Scientist: How does a small helical binder grip a site made mostly of loops, where greasy side chains lie among charges and exposed backbone? Covering the nonpolar parts can pay, but any polar group stripped of water needs a new partner. The target is glutathione peroxidase.

Target sequence: MGWGCRWGRALLCGAAAVRGAARRMCAQADEWRSATSIYDFHARDIDGRDVSLEQGFVCIITNVASKCGKTAVNYTQLVDLHARYAEKGLRILAFPCNQFGKQEPGDDAQIKAFAEGYGVKFDMFSKIEVNGDGAHPLWKWLKEQPKGRGTLGNAIKWNFTKFLINREGQVVKRYSPMEDPYVIEKDLPAYL

Starting minibinder: DEFERQLQALREAGRRGDFARMEEIALEIIRRLMNDPSLSEAQSLAQYEEMMALFDRYQRENQ

A model of the two together, with the target as the first chain:
């Protein structure tokens, strides 16, 4: 049963399958391939609520971890960028992920408290995967965009990979884990 | 030094077409670059770029 499903619900698989009101993650492997912008997606925020991504903002989307050697510099610079550019239309969407060195082992409450310690005011999400069959659909889509492809294959390589998204919800650039958030600042004026 | 040893291991795996080993080594290098306080931002970026260029080269050569 595909048509008429509300946002946040997965399409039913197969004609004979008995499905409760399944979330999107029970549906088709390829649903994300038909998306045309980040605004076709939703995600679970760090408080457990399903939310749609806000339209009309320049976004930085990044996978974060609390136990990486680059955690402090990334959080500090992201907080500063958000503080200086949020009024001009910047949003930051941070997705905790434990796939790299198991450096995000905490639950969402622990991760939220950790981020609050840096003064985070930007959007924190529930912990996800970013690579593999279980990756969040948004992250599968980001990696397939022409400007979201990696230099050596599309897989996310480590914590603090970043994507810059224009106001139309399109990927305009991908930044490596080694590029600190202030590298992104040089590109922001063109999109704000 | 340790980075040079890791690069040599990456080259050896690349010459064998051992992609699983290449990825394992690349992740070990990335972990070091992300966590080593003795490396400046510029040094970390330069080493990352050097590793990625080798990784890309051997993936192309084994396709």

Colleague: Every structure and change in binding discussed here is computed, and none is measured. Each round compares a variant with the parent, meaning the best design so far.

Scientist: The starting binder has no reliable pose, so its contacts are unknown. What happens to binding when it carries E41W+Y48I, both in helix 3?

Colleague: Binding is predicted to deteriorate, and the parent stays. The variant trades a charge for a large ring and a ring for a branched chain, but it too lacks a dependable pose, so contacts offer no explanation.

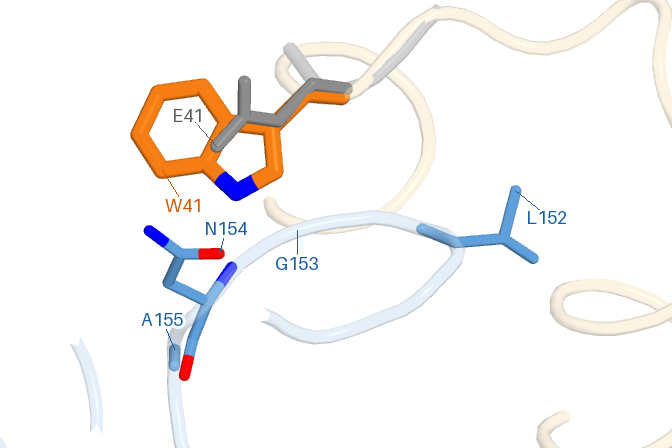
E41W near target L152, G153, N154 and A155, with the old binder overlaid on the new pose, the old side chain gray, the new orange and target residues blue. The close-ups each come from a single predicted structure, whose polar contacts are dashed; the text follows the consensus of the predictions, so the two can differ.

Scientist: M34W+M52V replaces methionines in helices 2 and 3, neither with known contacts. Verdict?

Colleague: Detrimental in the prediction, so it is dropped. Both replacements are less flexible than methionine, but with the placement still uncertain, the cause is unclear.

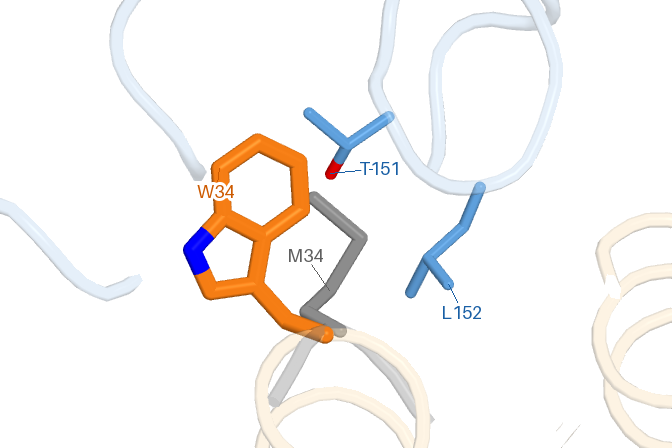
M34W near target T151 and L152, with the old binder overlaid on the new pose.

Scientist: I30F+M52E puts a ring in helix 2 and a charge in helix 3, again without known partners. I'm worried it might wreck binding. Should I be?

Colleague: No, predicted binding stays about the same. No convincing pose emerges and the parent remains, so this says little about what a formed interface would tolerate.

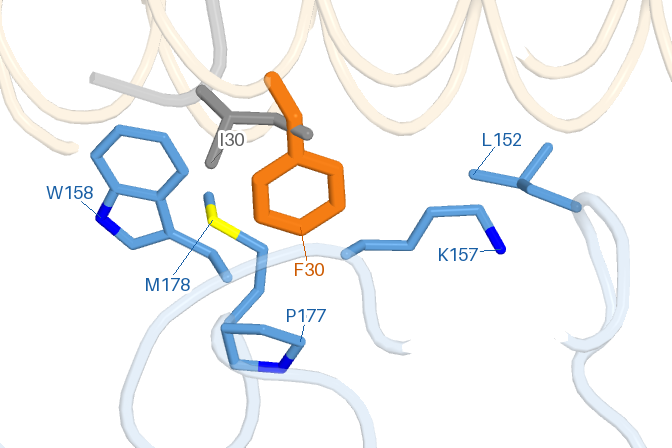
I30F with target L152, K157, W158, P177 and M178.

Scientist: E41S shortens and neutralizes a helix 3 glutamate whose contacts are unresolved. Rate it as positive, negative or null for affinity.

Colleague: Positive, by a large predicted margin, and it becomes the parent. The binder now has a defined pose, with S41 hydrogen bonding to target D180. Glutamate there would probably repel that aspartate, so removing the charge may matter more than adding the bond.

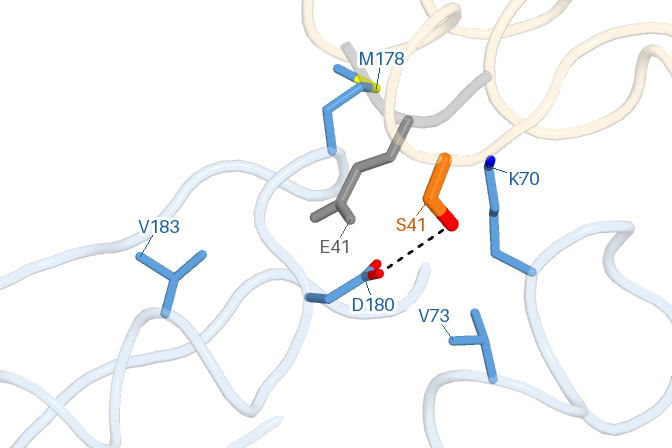
E41S with target K70, V73, M178, D180 and V183.

Scientist: Binder Q59, in helix 3, only grazes target T151. Does Q59I enhance binding?

Colleague: No, modelled binding is essentially unaltered, and Q59 stays. Isoleucine finds no lasting contact, suggesting that this position is too peripheral for added hydrophobicity to help.

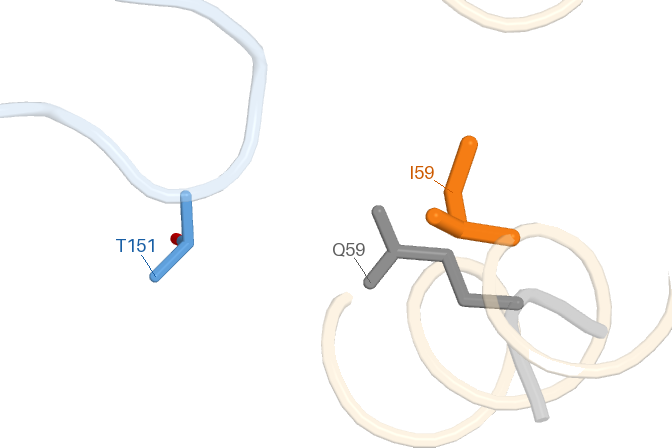
Q59I with target T151.

Scientist: In helix 3, S44 hydrogen bonds to target K70, and F55 rests against target L152. What happens with S44F+F55Q?

Colleague: Predicted binding deteriorates sharply, the pose becomes uncertain, and neither mutation is kept. Phenylalanine cannot replace the hydroxyl's bond, while glutamine offers a leucine less nonpolar surface. Either could be responsible.

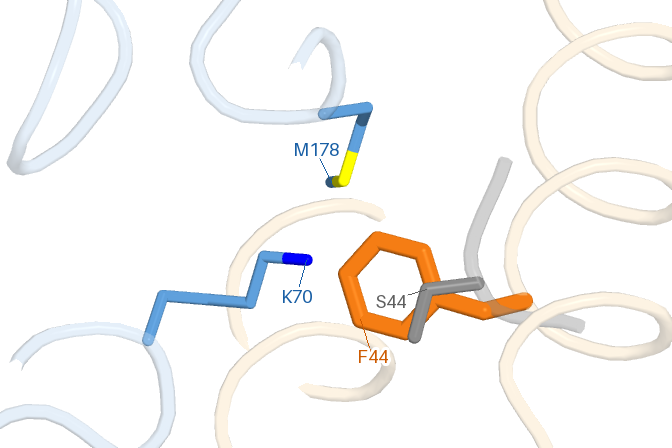
S44F with target K70 and M178.

Scientist: Binder R31, in helix 2, lies against target W158, while D56, in helix 3, has no stable partner. Verdict on R31A+D56H?

Colleague: Beneficial, the predictions say, and both join E41S in the parent. A31 still meets W158, and H56 brushes target T151. A methyl group may suit the tryptophan without bringing a long, charged chain along, but the two mutations' contributions cannot be separated.

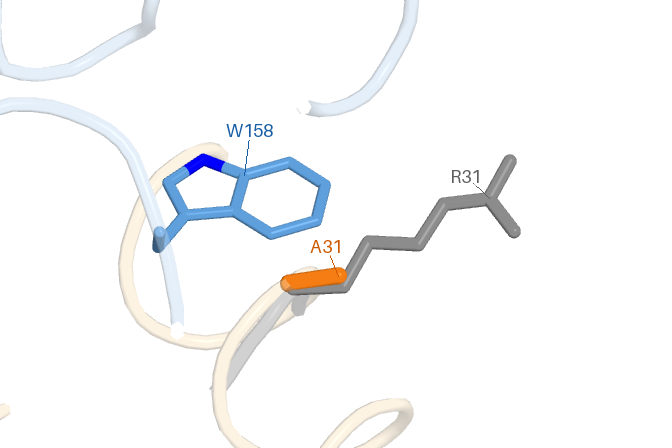
R31A with target W158.

Scientist: Binder I30 nestles against target K157, W158 and M178, and L45, in helix 3, skims target M178 and E179. Should I worry about I30V+L45K?

Colleague: Yes, binding is predicted to worsen, so the parent stands. V30 contacts target W158 and P177, and K45 grazes M178. Binder L27 gains packing with W158, as do Y48 and M51 with target L152. However, hydrogen bonds from binder M34, S41 and S44 to target G69, D180 and K70, respectively, disappear. The smaller valine or the new charge may shift how the helices sit.

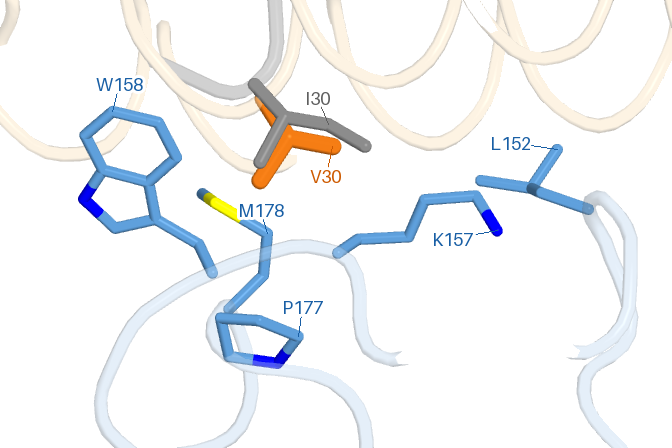
I30V with target L152, K157, W158, P177 and M178.

Scientist: A26, in helix 2, touches target L152, and binder S41 bonds to target D180. How would you rate A26K+S41A for affinity?

Colleague: Strongly negative in the prediction, with no trustworthy pose, so it is discarded. Lysine may crowd the leucine with a long, charged chain, and alanine removes the bonding hydroxyl. The pair doesn't reveal which matters more.

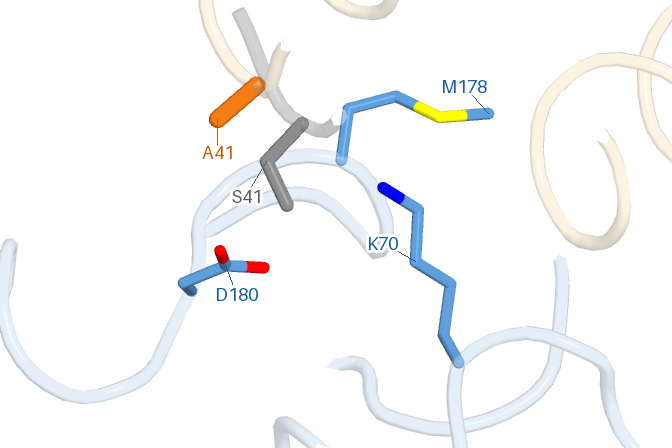
S41A with target K70, M178 and D180.

Scientist: Binder M34 sits among target C68, K70, W158, P177 and M178, its backbone hydrogen bonding to those of G69 and K70. Binder Y48 leans on target S176 and M178. Does M34E+Y48D enhance binding?

Colleague: No, it greatly reduces predicted binding and is not kept. No reliable pose survives. Burying carboxylates against largely nonpolar groups is probably costly, though neither mutation is tested alone.

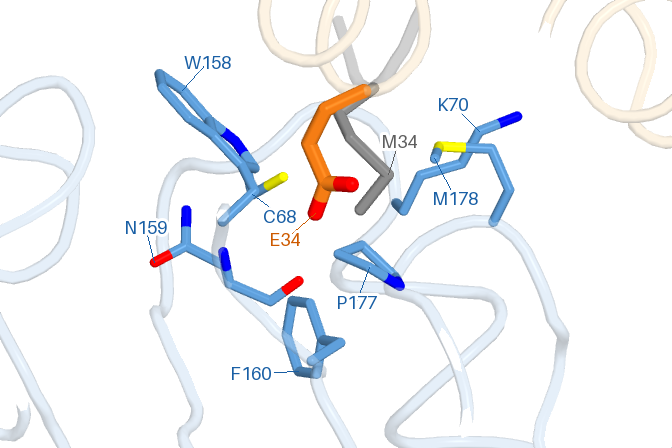
M34E, overlaid on the earlier design's pose, with target C68, K70, W158, F160, P177 and M178.

Scientist: L27, in helix 2, contacts target K157, and binder S41 has its bond to target D180. What happens with L27W+S41Y?

Colleague: Binding is expected to deteriorate, leaving the parent in place. W27 reaches target K157 and W158, while Y41 lies against D180 without the hydrogen bond. Binder I30 loses target M178, and binder M34 and S44 lose their bonds to target G69 and K70. Perhaps the bulky rings fit only by displacing their neighbours.

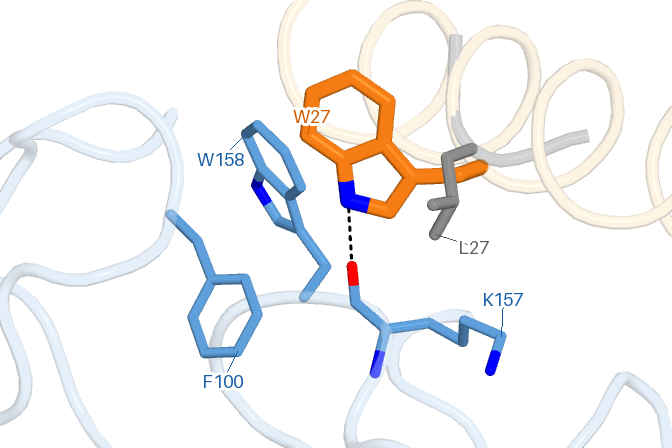
L27W with target F100, K157 and W158.

Scientist: N35, in helix 2, hydrogen bonds to target Q103 and the backbone of target G69. Verdict on N35L?

Colleague: Severely detrimental, as computed, so N35 stays. The variant has no clear placement. Leucine is similar in size but cannot hydrogen bond through its side chain, which suggests that the amide anchors the binder to these loops.

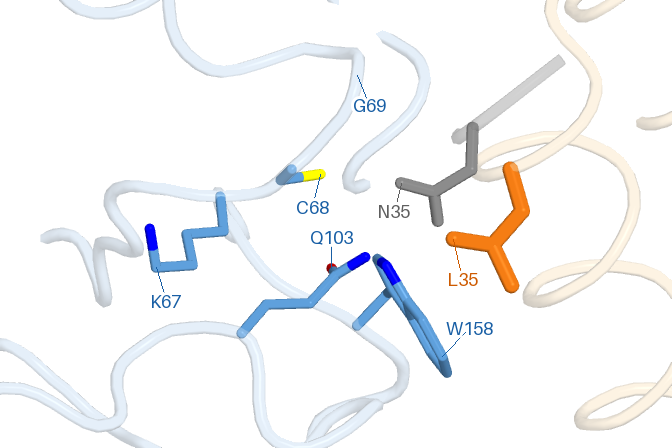
N35L with target K67, C68, G69, Q103 and W158.

Scientist: S41Q lengthens the side chain bonded to target D180. I'm worried it might wreck binding. Should I be?

Colleague: No, it seems to leave predicted binding alone, and the parent keeps serine. Q41 only brushes target M178 and D180. Binder M51 gains packing with target L152, and H56 bonds to target T151's backbone. Meanwhile I30 loses M178, and M34 and S44 lose their bonds to target G69 and K70. Those contacts appear dispensable or compensated, and glutamine's tolerance supports the idea that glutamate's charge is the trouble.

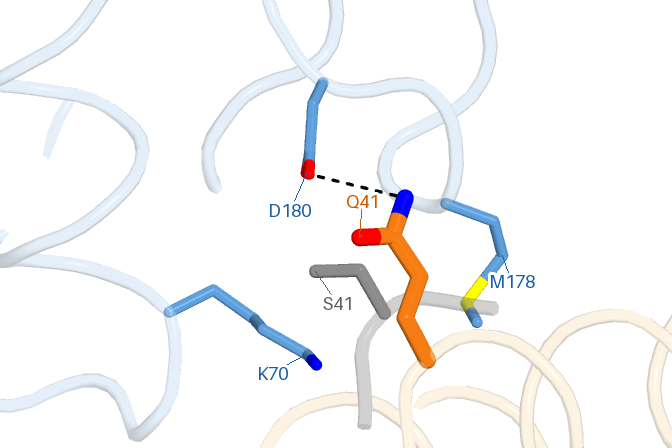
S41Q with target K70, M178 and D180.

Scientist: In helix 3, M52 covers target T151 and L152, and F55 also meets L152. Rate M52L+F55Y as positive, negative or null.

Colleague: Positive for predicted affinity, and both enter the parent. L52 and Y55 keep the same partners, while binder H56 gains a hydrogen bond to T151's backbone. The less flexible leucine or the more polar ring might settle the helix against this loop, but neither earns the credit alone.

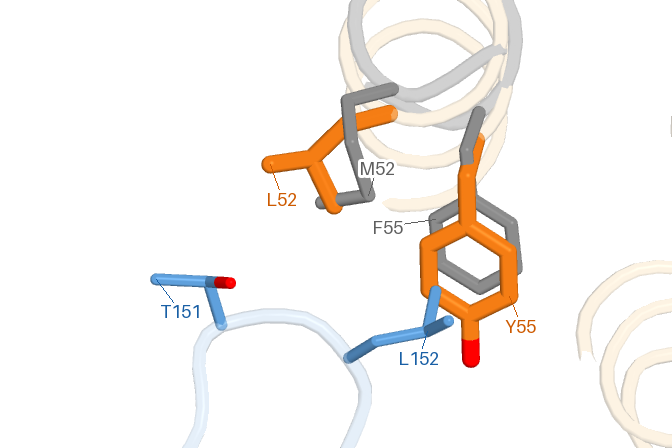
M52L+F55Y with target T151 and L152.

Scientist: Binder M34 still sits between target C68, K70, W158, P177 and M178, with Y55 against target L152. Does M34V+Y55F enhance binding?

Colleague: No, it reduces modelled binding, so the parent holds. F55 retains L152, but V34 loses P177 and the backbone bonds to target G69 and K70. Short, branched valine plausibly fits less well than methionine, although losing the tyrosine hydroxyl may contribute.

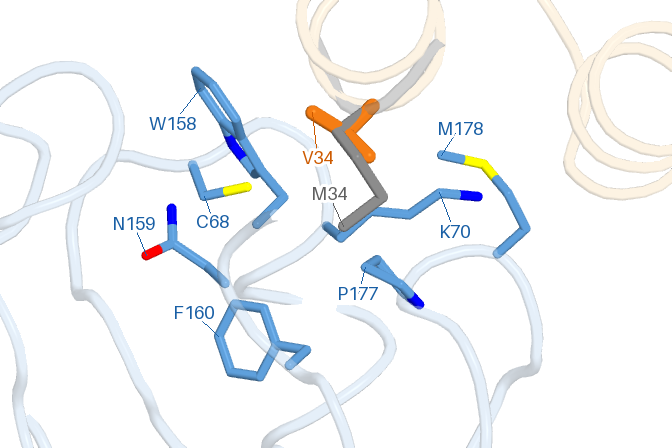
M34V with target C68, K70, W158, F160, P177 and M178.

Scientist: Binder N35 bridges target G69 and Q103, and L45 now rests on target M178. What happens with N35H+L45N?

Colleague: Predicted binding falls steeply, and both are dropped. H35 makes no persistent contact, and N45 scarcely reaches M178. Binder L27 shifts from target K157 to W158, I30 loses M178, and M34 loses its bond to G69. Histidine apparently cannot reproduce the amide's geometry, and poorer packing at position 45 may add to the cost.

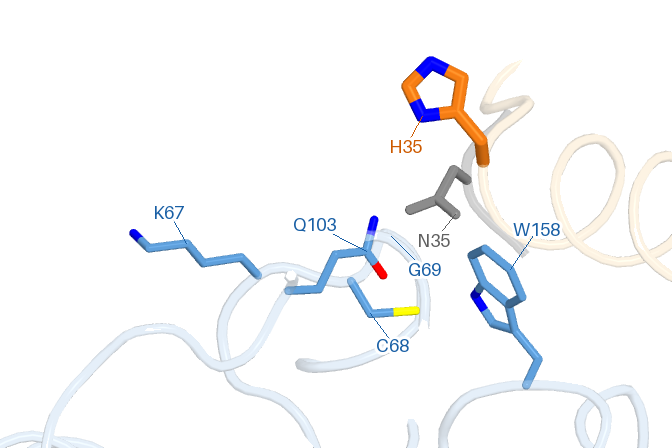
N35H with target K67, C68, G69, Q103 and W158.

Scientist: N35W+H56Y replaces that same bridging asparagine and the histidine bonded to target T151's backbone. Verdict?

Colleague: Highly detrimental in the prediction, so the parent is unchanged. Y56 keeps the backbone bond and adds packing with T151, whereas W35 merely lies against target Q103. Losing the asparagine's hydrogen bonds is the likelier cause, consistent with N35L alone.

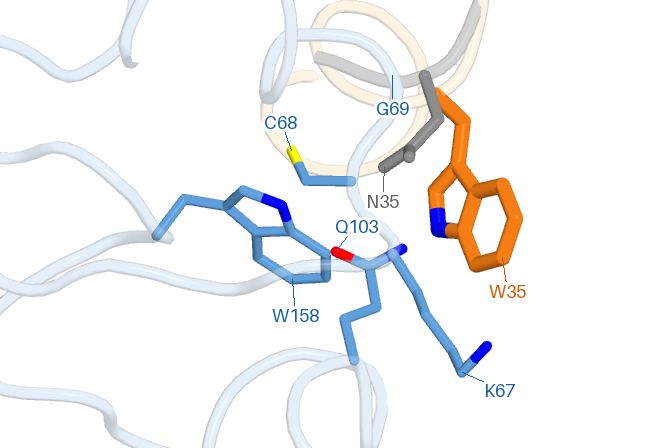
N35W with target K67, C68, G69, Q103 and W158.

Scientist: Binder I30 touches target K157, W158 and M178, and L45 shares M178. I30L+L45I swaps each for its isomer. Should I worry?

Colleague: Yes, binding is predicted to worsen, and neither is kept. L30 retains those partners and adds target P177, but I45 only skims M178. Binder M34 and S44 lose their bonds to target G69 and K70. Branching may affect the fit, though S41Q sheds the same bonds without penalty, so the contacts don't fully explain this.

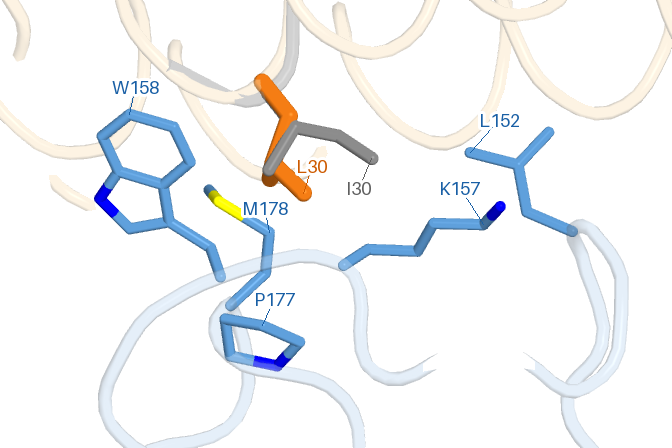
I30L with target L152, K157, W158, P177 and M178.

Scientist: Which design comes out best overall?

Colleague: The one carrying R31A+E41S+M52L+F55Y+D56H. It is predicted to bind far better than the start, with a confidently modelled interface.

Its sequence: DEFERQLQALREAGRRGDFARMEEIALEIIARLMNDPSLSSAQSLAQYEEMLALYHRYQRENQ

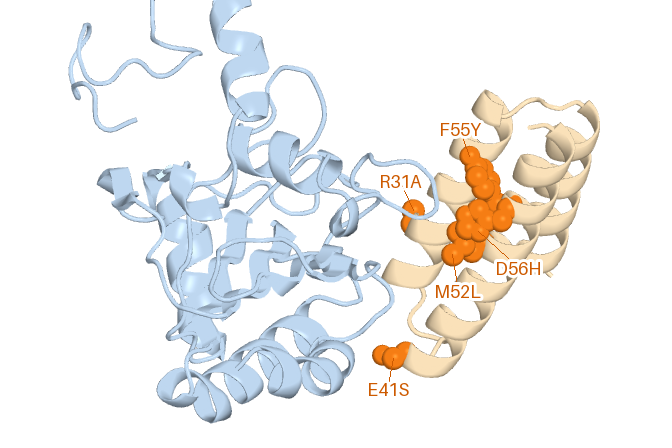
The whole final complex, with the target pale blue, the binder pale orange and side chains that differ from the start as orange spheres.

Scientist: So what does this target want from a binder?

Colleague: The predictions favor closely fitted nonpolar packing with specific polar anchors. In binder helix 2, the clearest requirement is asparagine at 35, bonding to target G69 and Q103. Beside it, they favor flexible methionine at 34 and isoleucine at 30 against target W158 and M178, with small alanines at 26 and 31.

In helix 3, they favor a neutral polar residue at 41, serine or glutamine, near target D180. Binder S44 offers a hydroxyl to target K70, L45 and Y48 cover target M178, and M51, L52 and Y55 gather around target L152. Binder H56 bonds to target T151's backbone, while position 59 seems to matter little.

Most of these preferences come from paired mutations, so they are less certain than those at 35 and 41. The predictions argue against replacing N35, placing an acid beside target D180, putting charges into the nonpolar contacts, or assuming that a larger ring or a near-identical isomer will fit as well.